Engineer: The target is a copper(I)-binding protein. Its site is a methionine-rich surface of strands and adjoining loops, and our binder is a nanobody.

Target sequence: MNRVLRTALAAAILIVTPAFAHNGVVHLGPLNISVPFTRATLPNAPVGGGFFTVENTGTEADRLVSASSSVAKDIQIHSMAMEGDVMKMRELPDGLEIPAGETVVLSPGGFHLMFMGLNQAFVEGETVTVTLTFEKAGTVDVVLPVMTSAADAPAASEHAH

Starting nanobody: EVQLVESGGGVVQPGGSLRLSCAASGFTVSGYFMYWYRQAAGIERELIASIDPLDYKFYVDSVKGRFTISRDNSENTMYLQMNSLRAEDTGLYYCAKAKRPYTVDPVSASDYAYWGQGTLVTVSS

Structure prediction before any mutation:
Amino acid sequence: MNRVLRTALAAAILIVTPAFAHNGVVHLGPLNISVPFTRATLPNAPVGGGFFTVENTGTEADRLVSASSSVAKDIQIHSMAMEGDVMKMRELPDGLEIPAGETVVLSPGGFHLMFMGLNQAFVEGETVTVTLTFEKAGTVDVVLPVMTSAADAPAASEHAH
Amino acid sequence: EVQLVESGGGVVQPGGSLRLSCAASGFTVSGYFMYWYRQAAGIERELIASIDPLDYKFYVDSVKGRFTISRDNSENTMYLQMNSLRAEDTGLYYCAKAKRPYTVDPVSASDYAYWGQGTLVTVSS
């Protein structure tokens, strides 16, 4: 009875993943990762986005250094930039700093993940799992609900970035 | 192999509307930065609007609120809806496609994009 319960409890713990138990809030040490989403893509889209908010409640800065997912060949961390008269995305090869006590937002038109070499479309109503690696806090899986192709964090924040 | 064909230009009165189309082939419009530029006589091309692969839309201040960039992925076509047109909007309108879905090598402005042939918009006042 107890050994079966412990085995079932272990399975129940796996079923209660951060993606469901926290309603989109994932805790990794002092980091709180919230508002995860992506946008639906066309069937043959070469790229997709990844968006979320990271609050650092700790006393030390951290850094998002990499991301990976089974749905893409590579993931880069990007910012948006205007160069001359051309709007561009730029890779942040050293990652994205999360200052102590600060909140950093990844959103359309701002900082974001770029999933490259997609092996599947992102379909509204499904999910995409991304593994995030932070320099100090370590590694965590985040589930991105696939929203509409026009979905944003709050509409006002879309234009702030 | 990349081709961009603009259409929908014409003569319109001030306050009128036009919808420009940019039909694309050789790539998927949703996968790249796409741009609308305009060029008045004797002036360098100016960026008007852009749409990125993640559907973020940018507008310069002079057209914000009047122009809307969009795309129809089933037709592989980008659009520019132009409302409340003014004489200063007269010019040759180009669509452009970034050479990459993202960019890391800005050598010159001309190296960033493939260009269409343009469609003429005349706002007569």
């Amino acid at each position: 009875m107890n050994r079966v319960l412990r085995t079932a409890l272990a399975a129940a713990i796996l079923i209660v993943t951060p993606a469901f138990a926290h309603n989109g809030v994932v805790h990794l040490g002092p980091l709180n990762i919230s508002v995860p989403f992506t946008r639906a893509t066309l069937p043959n889209a070469p790229v997709g986005g990844g968006f979320f908010t990271v609050e650092n409640t700790g006393t030390e800065a951290d850094r998002l250094v990499s991301a990976s997912s089974s749905v893409a060949k590579d993931i880069q961390i990007h910012s948006m930039a205007m160069e001359g008269d051309v709007m561009k995305m730029r890779e942040l090869p050293d990652g994205l700093e999360i200052p102590a006590g600060e909140t950093v937002v990844l959103s359309p038109g701002g900082f974001h993940l770029m999933f490259m070499g997609l092996n599947q479309a992102f379909v509204e109503g499904e999910t995409v799992t991304v593994t995030l690696t932070f320099e100090k806090a370590g590694t965590v899986d985040v589930v991105l609900p696939v929203m509409t192709s026009a979905a944003d964090a709050p509409a006002a924040s879309e234009h702030a970035h | 192999e990349v081709q961009l064909v603009e259409s929908g230009g014409g003569v319109v009165q001030p306050g009128g509307s036009l919808r420009l189309s940019c039909a694309a082939s050789g790539f998927t419009v949703s996968g790249y930065f796409m741009y609308w530029y305009r060029q008045a006589a004797g002036i360098e091309r100016e960026l008007i609007a852009s749409i990125d692969p993640l559907d973020y839309k940018f507008y310069v201040d002079s057209v914000k609120g009047r122009f809307t960039i969009s795309r129809d992925n089933s037709e592989n076509t980008m659009y520019l809806q132009m409302n409340s047109l003014r004489a200063e909007d007269t010019g040759l309108y180009y669509c452009a496609k970034a050479k990459r879905p993202y960019t890391v090598d800005p050598v010159s402005a001309s190296d960033y994009a493939y260009w269409g042939q343009g469609t003429l918009v005349t706002v007569s006042s």

Analyst: Numbering is sequential along each chain, not an antibody scheme. All structures and outcomes here are computed, not measured. Each design makes one replacement in the parent, the best design so far.

Engineer: In CDR2, Y56 rests against target P108 and G109. What affinity change is expected for Y56F?

Analyst: A decrease. The binder can no longer be placed with confidence, so the missing hydroxyl seems to matter, though the contacts don't show why.

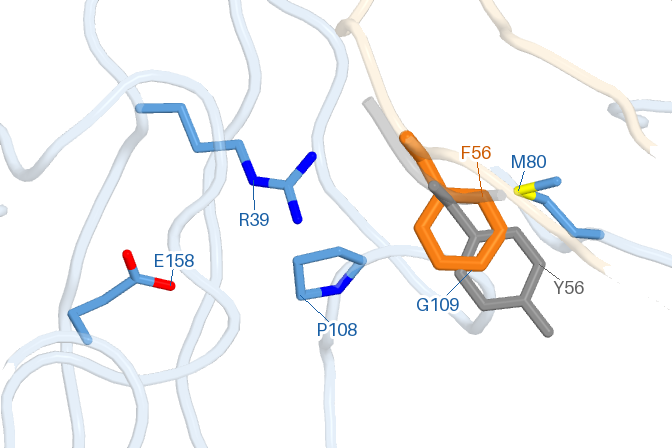
Y56F near target P108 and G109, with the old side chain gray, the new one orange and target residues blue. Each close-up shows one of several predicted models, with close polar atoms joined by dashes; the text goes by what most predictions agree on, which may be fewer bonds.

Engineer: The backbone of neighboring D55 hydrogen-bonds to target R39. Can D55N be regarded as beneficial?

Analyst: Yes, the predicted benefit is large, and this becomes the parent. N55 keeps that bond and adds one to the backbone of target S149, plausibly because an amide can donate a hydrogen bond where a carboxylate cannot.

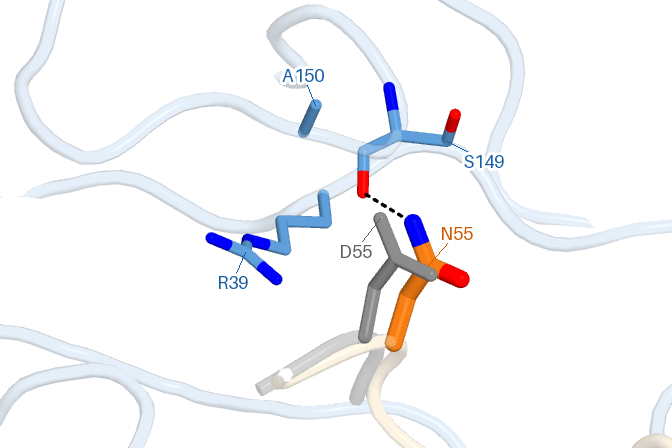
D55N with target R39, S149 and A150.

Engineer: In CDR3, Y112 lies against target V86 and K88. Does Y112L tighten or loosen binding?

Analyst: It loosens predicted binding. Leucine still meets V86 but loses K88, which suggests the ring's reach is useful.

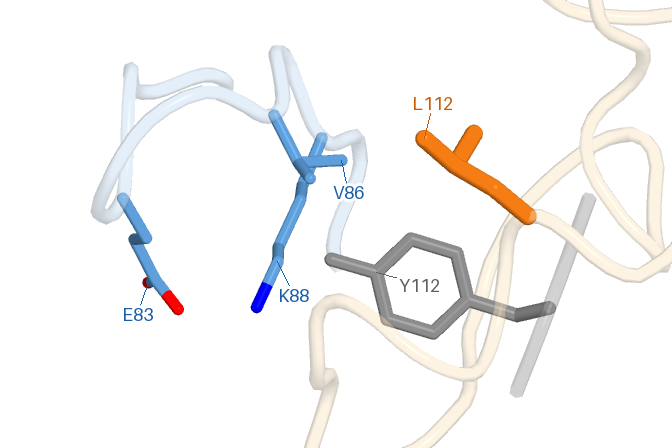
Y112L with target E83, V86 and K88.

Engineer: Also in CDR3, Y102 hydrogen-bonds to target Q76 and contacts H78, M89 and M116. Does Y102L retain less affinity than the parent?

Analyst: Yes, less is predicted. Leucine meets target H78, M89 and M114 but cannot bond to Q76, a likely part of the cost. Binder Y112 also loses its packing.

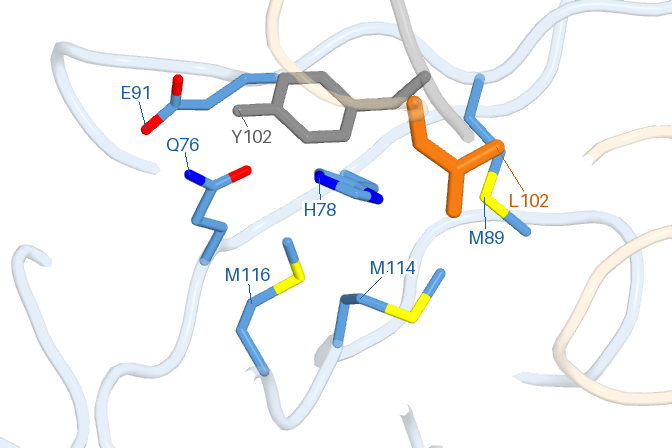
Y102L among target Q76, H78, M89, M114 and M116.

Engineer: Would Y102G, removing that side chain from those same neighbors altogether, give the target a stronger partner?

Analyst: No, a far weaker one, as modelled. Glycine only grazes target H78 and M116. It probably leaves a gap that leucine partly fills, and may slacken the loop.

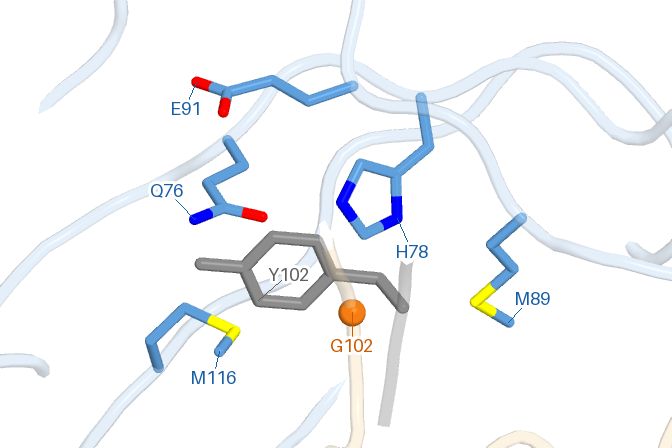
Y102G among target Q76, H78, M89 and M116.

Engineer: D52 in CDR2 touches target M89. How does D52R alter the interaction?

Analyst: The predicted interaction is greatly diminished, with no reliable placement to read contacts from. A long, positive side chain may simply not fit where a short acidic one does.

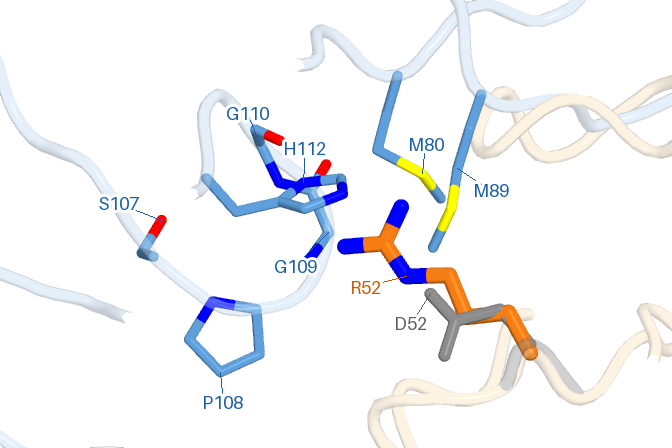
D52R laid onto the parent's pose, near target M80, M89, P108 and H112.

Engineer: Back to Y112, which spans target V86 and K88. What affinity change is expected for Y112N?

Analyst: A decrease. Asparagine makes no lasting contact with the target. Like leucine, it seems unable to stand in for the broad ring.

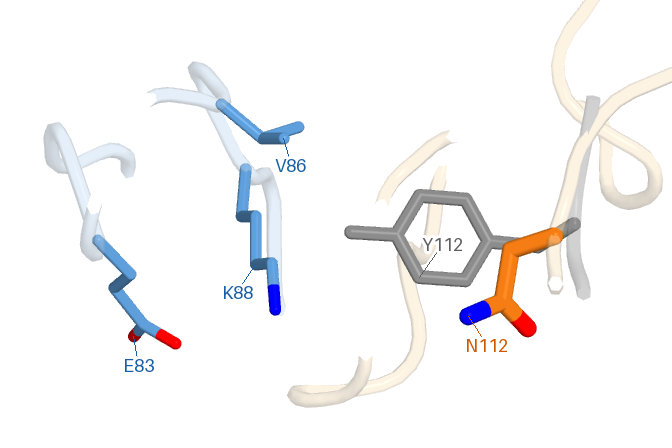
Y112N with target E83, V86 and K88.

Engineer: In CDR1, F33 nestles among target M80, M87, K88 and M89. Is F33M beneficial?

Analyst: No, it is predicted to be inconsequential, so the parent stays. Methionine keeps M87 and M89, while binder D52 picks up target M80 and binder P53 reaches target M114. Those shifts may offset the lost contacts.

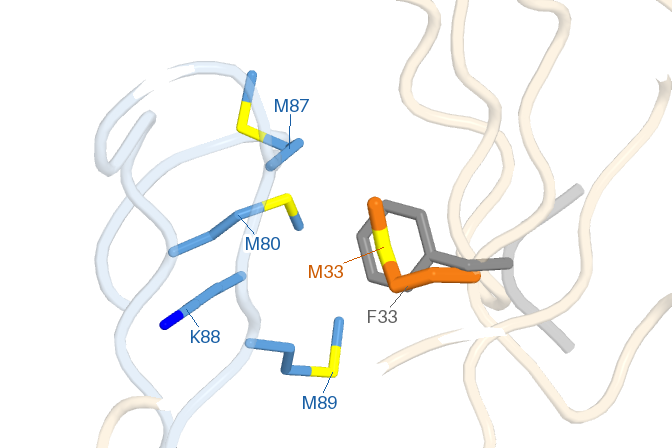
F33M among target M80, M87, K88 and M89.

Engineer: Binder N55 bonds to target R39 and S149. With N55W, is binding tightened or loosened?

Analyst: Greatly loosened, by the look of the prediction, and the binder's position becomes uncertain. Tryptophan is probably too bulky to reproduce the small amide's bond to S149.

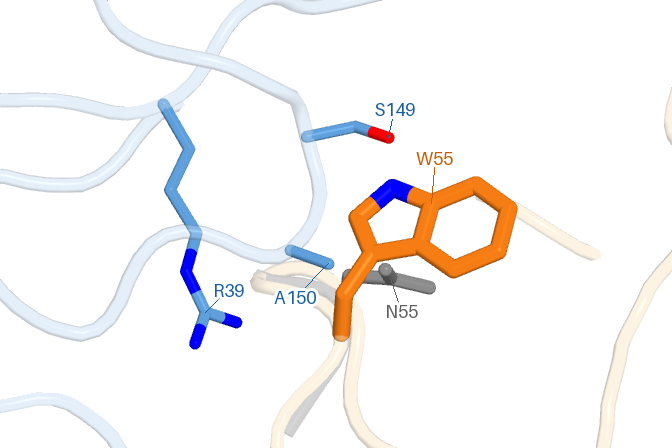
N55W with target R39, S149 and A150.

Engineer: Y35 in CDR1 leans on target V86 and M87 and hydrogen-bonds to the M87 backbone. Does Y35R retain less affinity than the parent?

Analyst: Yes, far less is expected. Arginine keeps the hydrogen bond but not the packing, and framework Y37 loses its bond to the backbone of target D85. A donor alone appears insufficient.

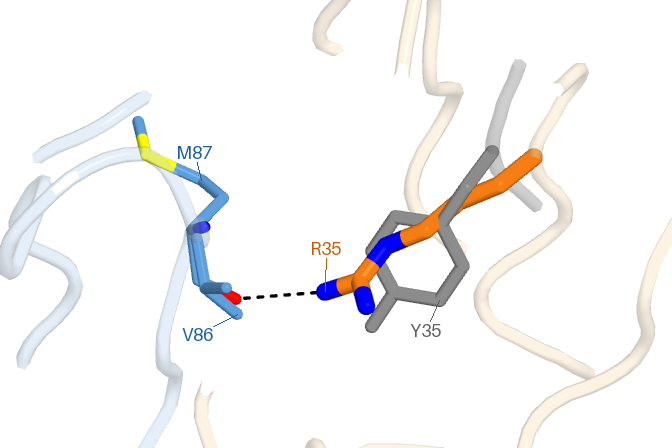
Y35R beside target V86 and M87.

Engineer: Could you check whether Y35H, replacing the same tyrosine against target V86 and M87, makes a stronger partner?

Analyst: No, a much weaker one is predicted. Histidine holds no steady contact, and binder Y37 again loses its bond. The smaller ring likely falls short of the target strand.

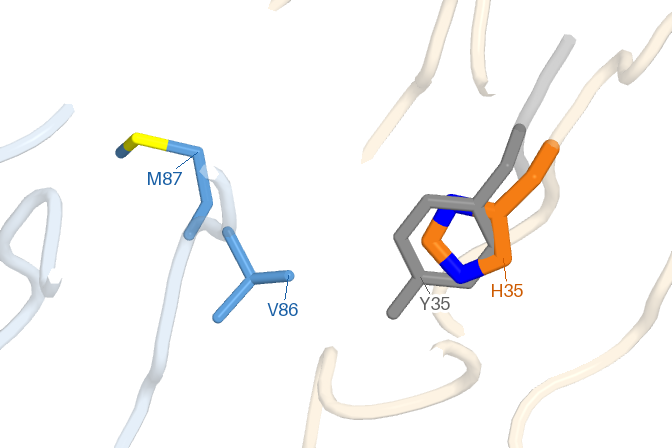
Y35H beside target V86 and M87.

Engineer: A113 in CDR3 has no consistent contact with the target. How does A113L alter the interaction?

Analyst: The modelled interaction is enhanced, and L113 joins N55 in the parent. Leucine reaches target V86, presumably adding nonpolar packing that alanine is too short to supply.

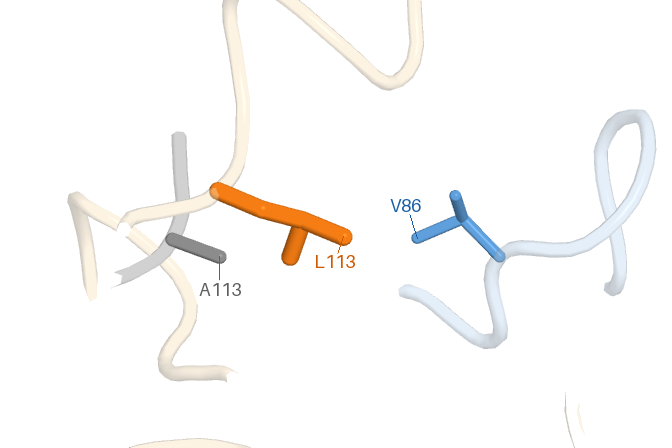
A113L beside target V86.

Engineer: S50 in CDR2 just brushes target M87. What affinity change is expected for S50F?

Analyst: A large decrease. Phenylalanine presses against M87, but binder Y35 and F58 lose their packing there. The new ring seems to crowd out better-placed neighbors.

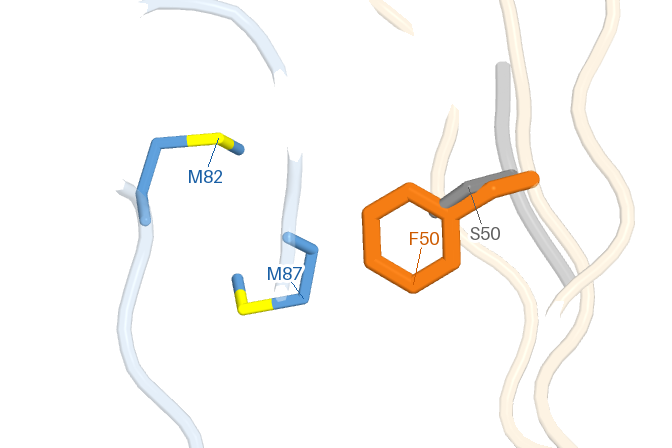
S50F with target M82 and M87.

Engineer: Returning to Y35 and its hold on target V86 and M87, can Y35V be regarded as beneficial?

Analyst: No, it is predicted to be highly detrimental. Valine makes no stable contact. Together with arginine and histidine, it suggests this position needs both tyrosine's ring and its hydroxyl.

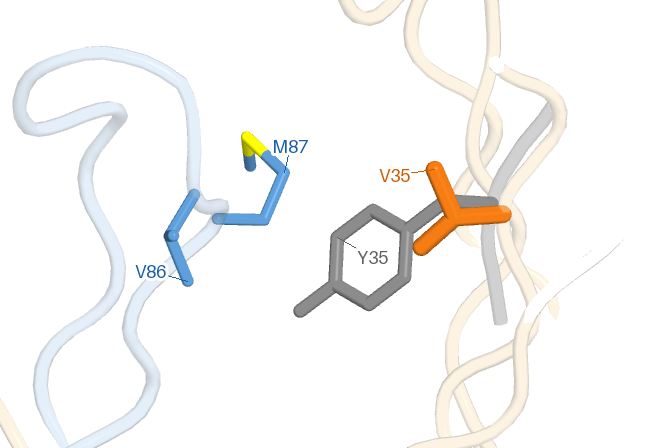
Y35V beside target V86 and M87.

Engineer: Does S50I, replacing the serine that skims target M87, tighten or loosen binding?

Analyst: It loosens computed binding, though less than phenylalanine does. Isoleucine contacts M87 while binder Y35 again loses its packing there, consistent with crowding.

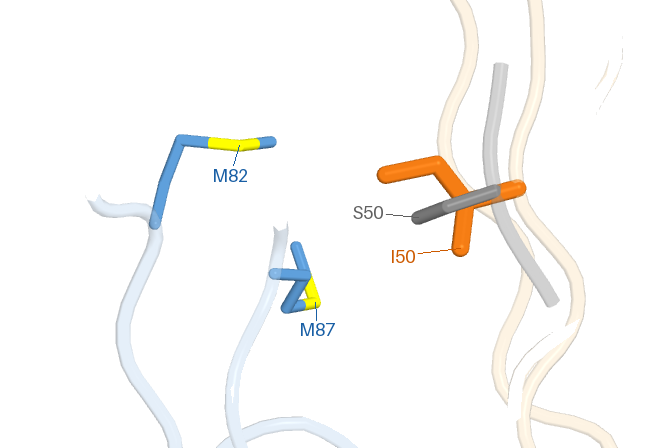
S50I with target M82 and M87.

Engineer: P101 in CDR3 makes only glancing contact with target M89. Does P101G retain less affinity than the parent?

Analyst: Yes, far less in the prediction. Glycine grazes M89 too, so contacts don't explain it. Proline's rigidity may hold the loop in shape next to binder Y102.

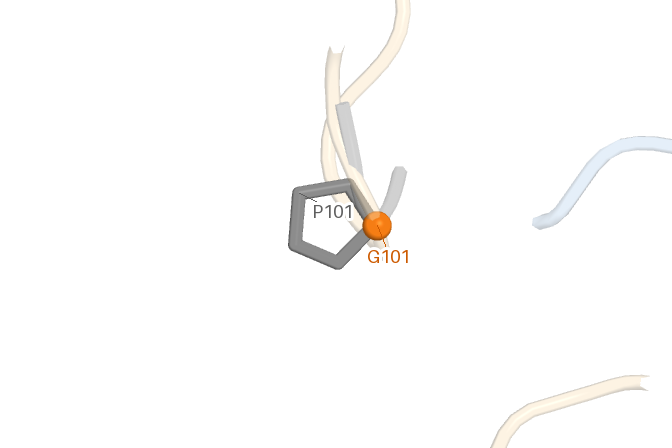
P101G, with no target residue close enough to draw.

Engineer: Binder F33 still sits among target M80, M87, K88 and M89. Does F33L give the target a stronger partner?

Analyst: Yes, a stronger one is predicted, and it is kept. Leucine touches the same residues, and binder L54 gains target V47, though some other contacts lapse. The reason is unclear, but a compact branched chain may fit better than a flat ring or flexible methionine.

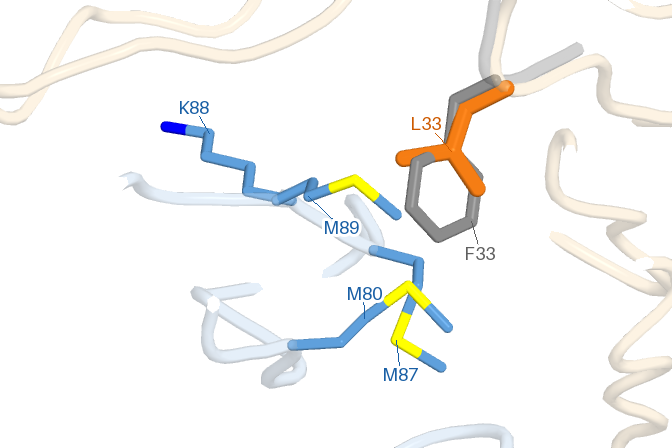
F33L among target M80, M87, K88 and M89.

Engineer: Which design ranks best overall?

Analyst: The one carrying D55N, A113L and F33L. It ranks far above the start, with a confidently predicted interface.

Final nanobody: EVQLVESGGGVVQPGGSLRLSCAASGFTVSGYLMYWYRQAAGIERELIASIDPLNYKFYVDSVKGRFTISRDNSENTMYLQMNSLRAEDTGLYYCAKAKRPYTVDPVSASDYLYWGQGTLVTVSS

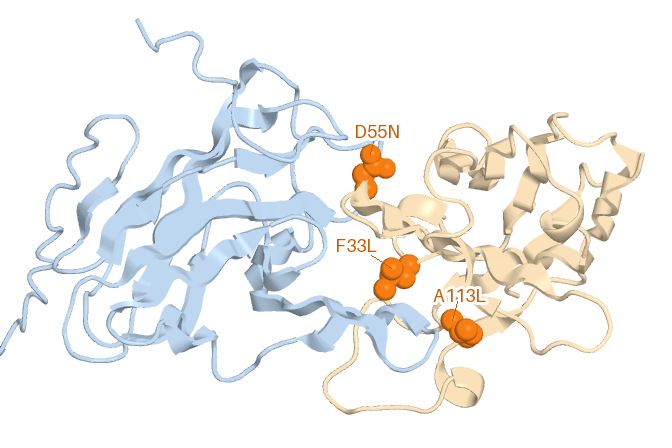
The whole final complex, target pale blue and binder pale orange, with side chains that differ from the start as orange spheres.

Engineer: What does this target want from a binder?

Analyst: The predictions favor nonpolar packing over its methionines and V86, secured by hydrogen bonds. They favor binder tyrosines at 35 for target M87, at 102 for target Q76 and H78, and at 112 for target V86 and K88. Leucine suits binder positions 33 and 113, and asparagine at 55 reaches the target backbone.

They also favor keeping binder S50, D52, Y56 and P101, whose contacts understate their apparent value. Avoid bulk at 50 and 55, arginine at 52, glycine at 101, and trading away those tyrosines. A new contact can come at a net loss if it displaces a neighbor's.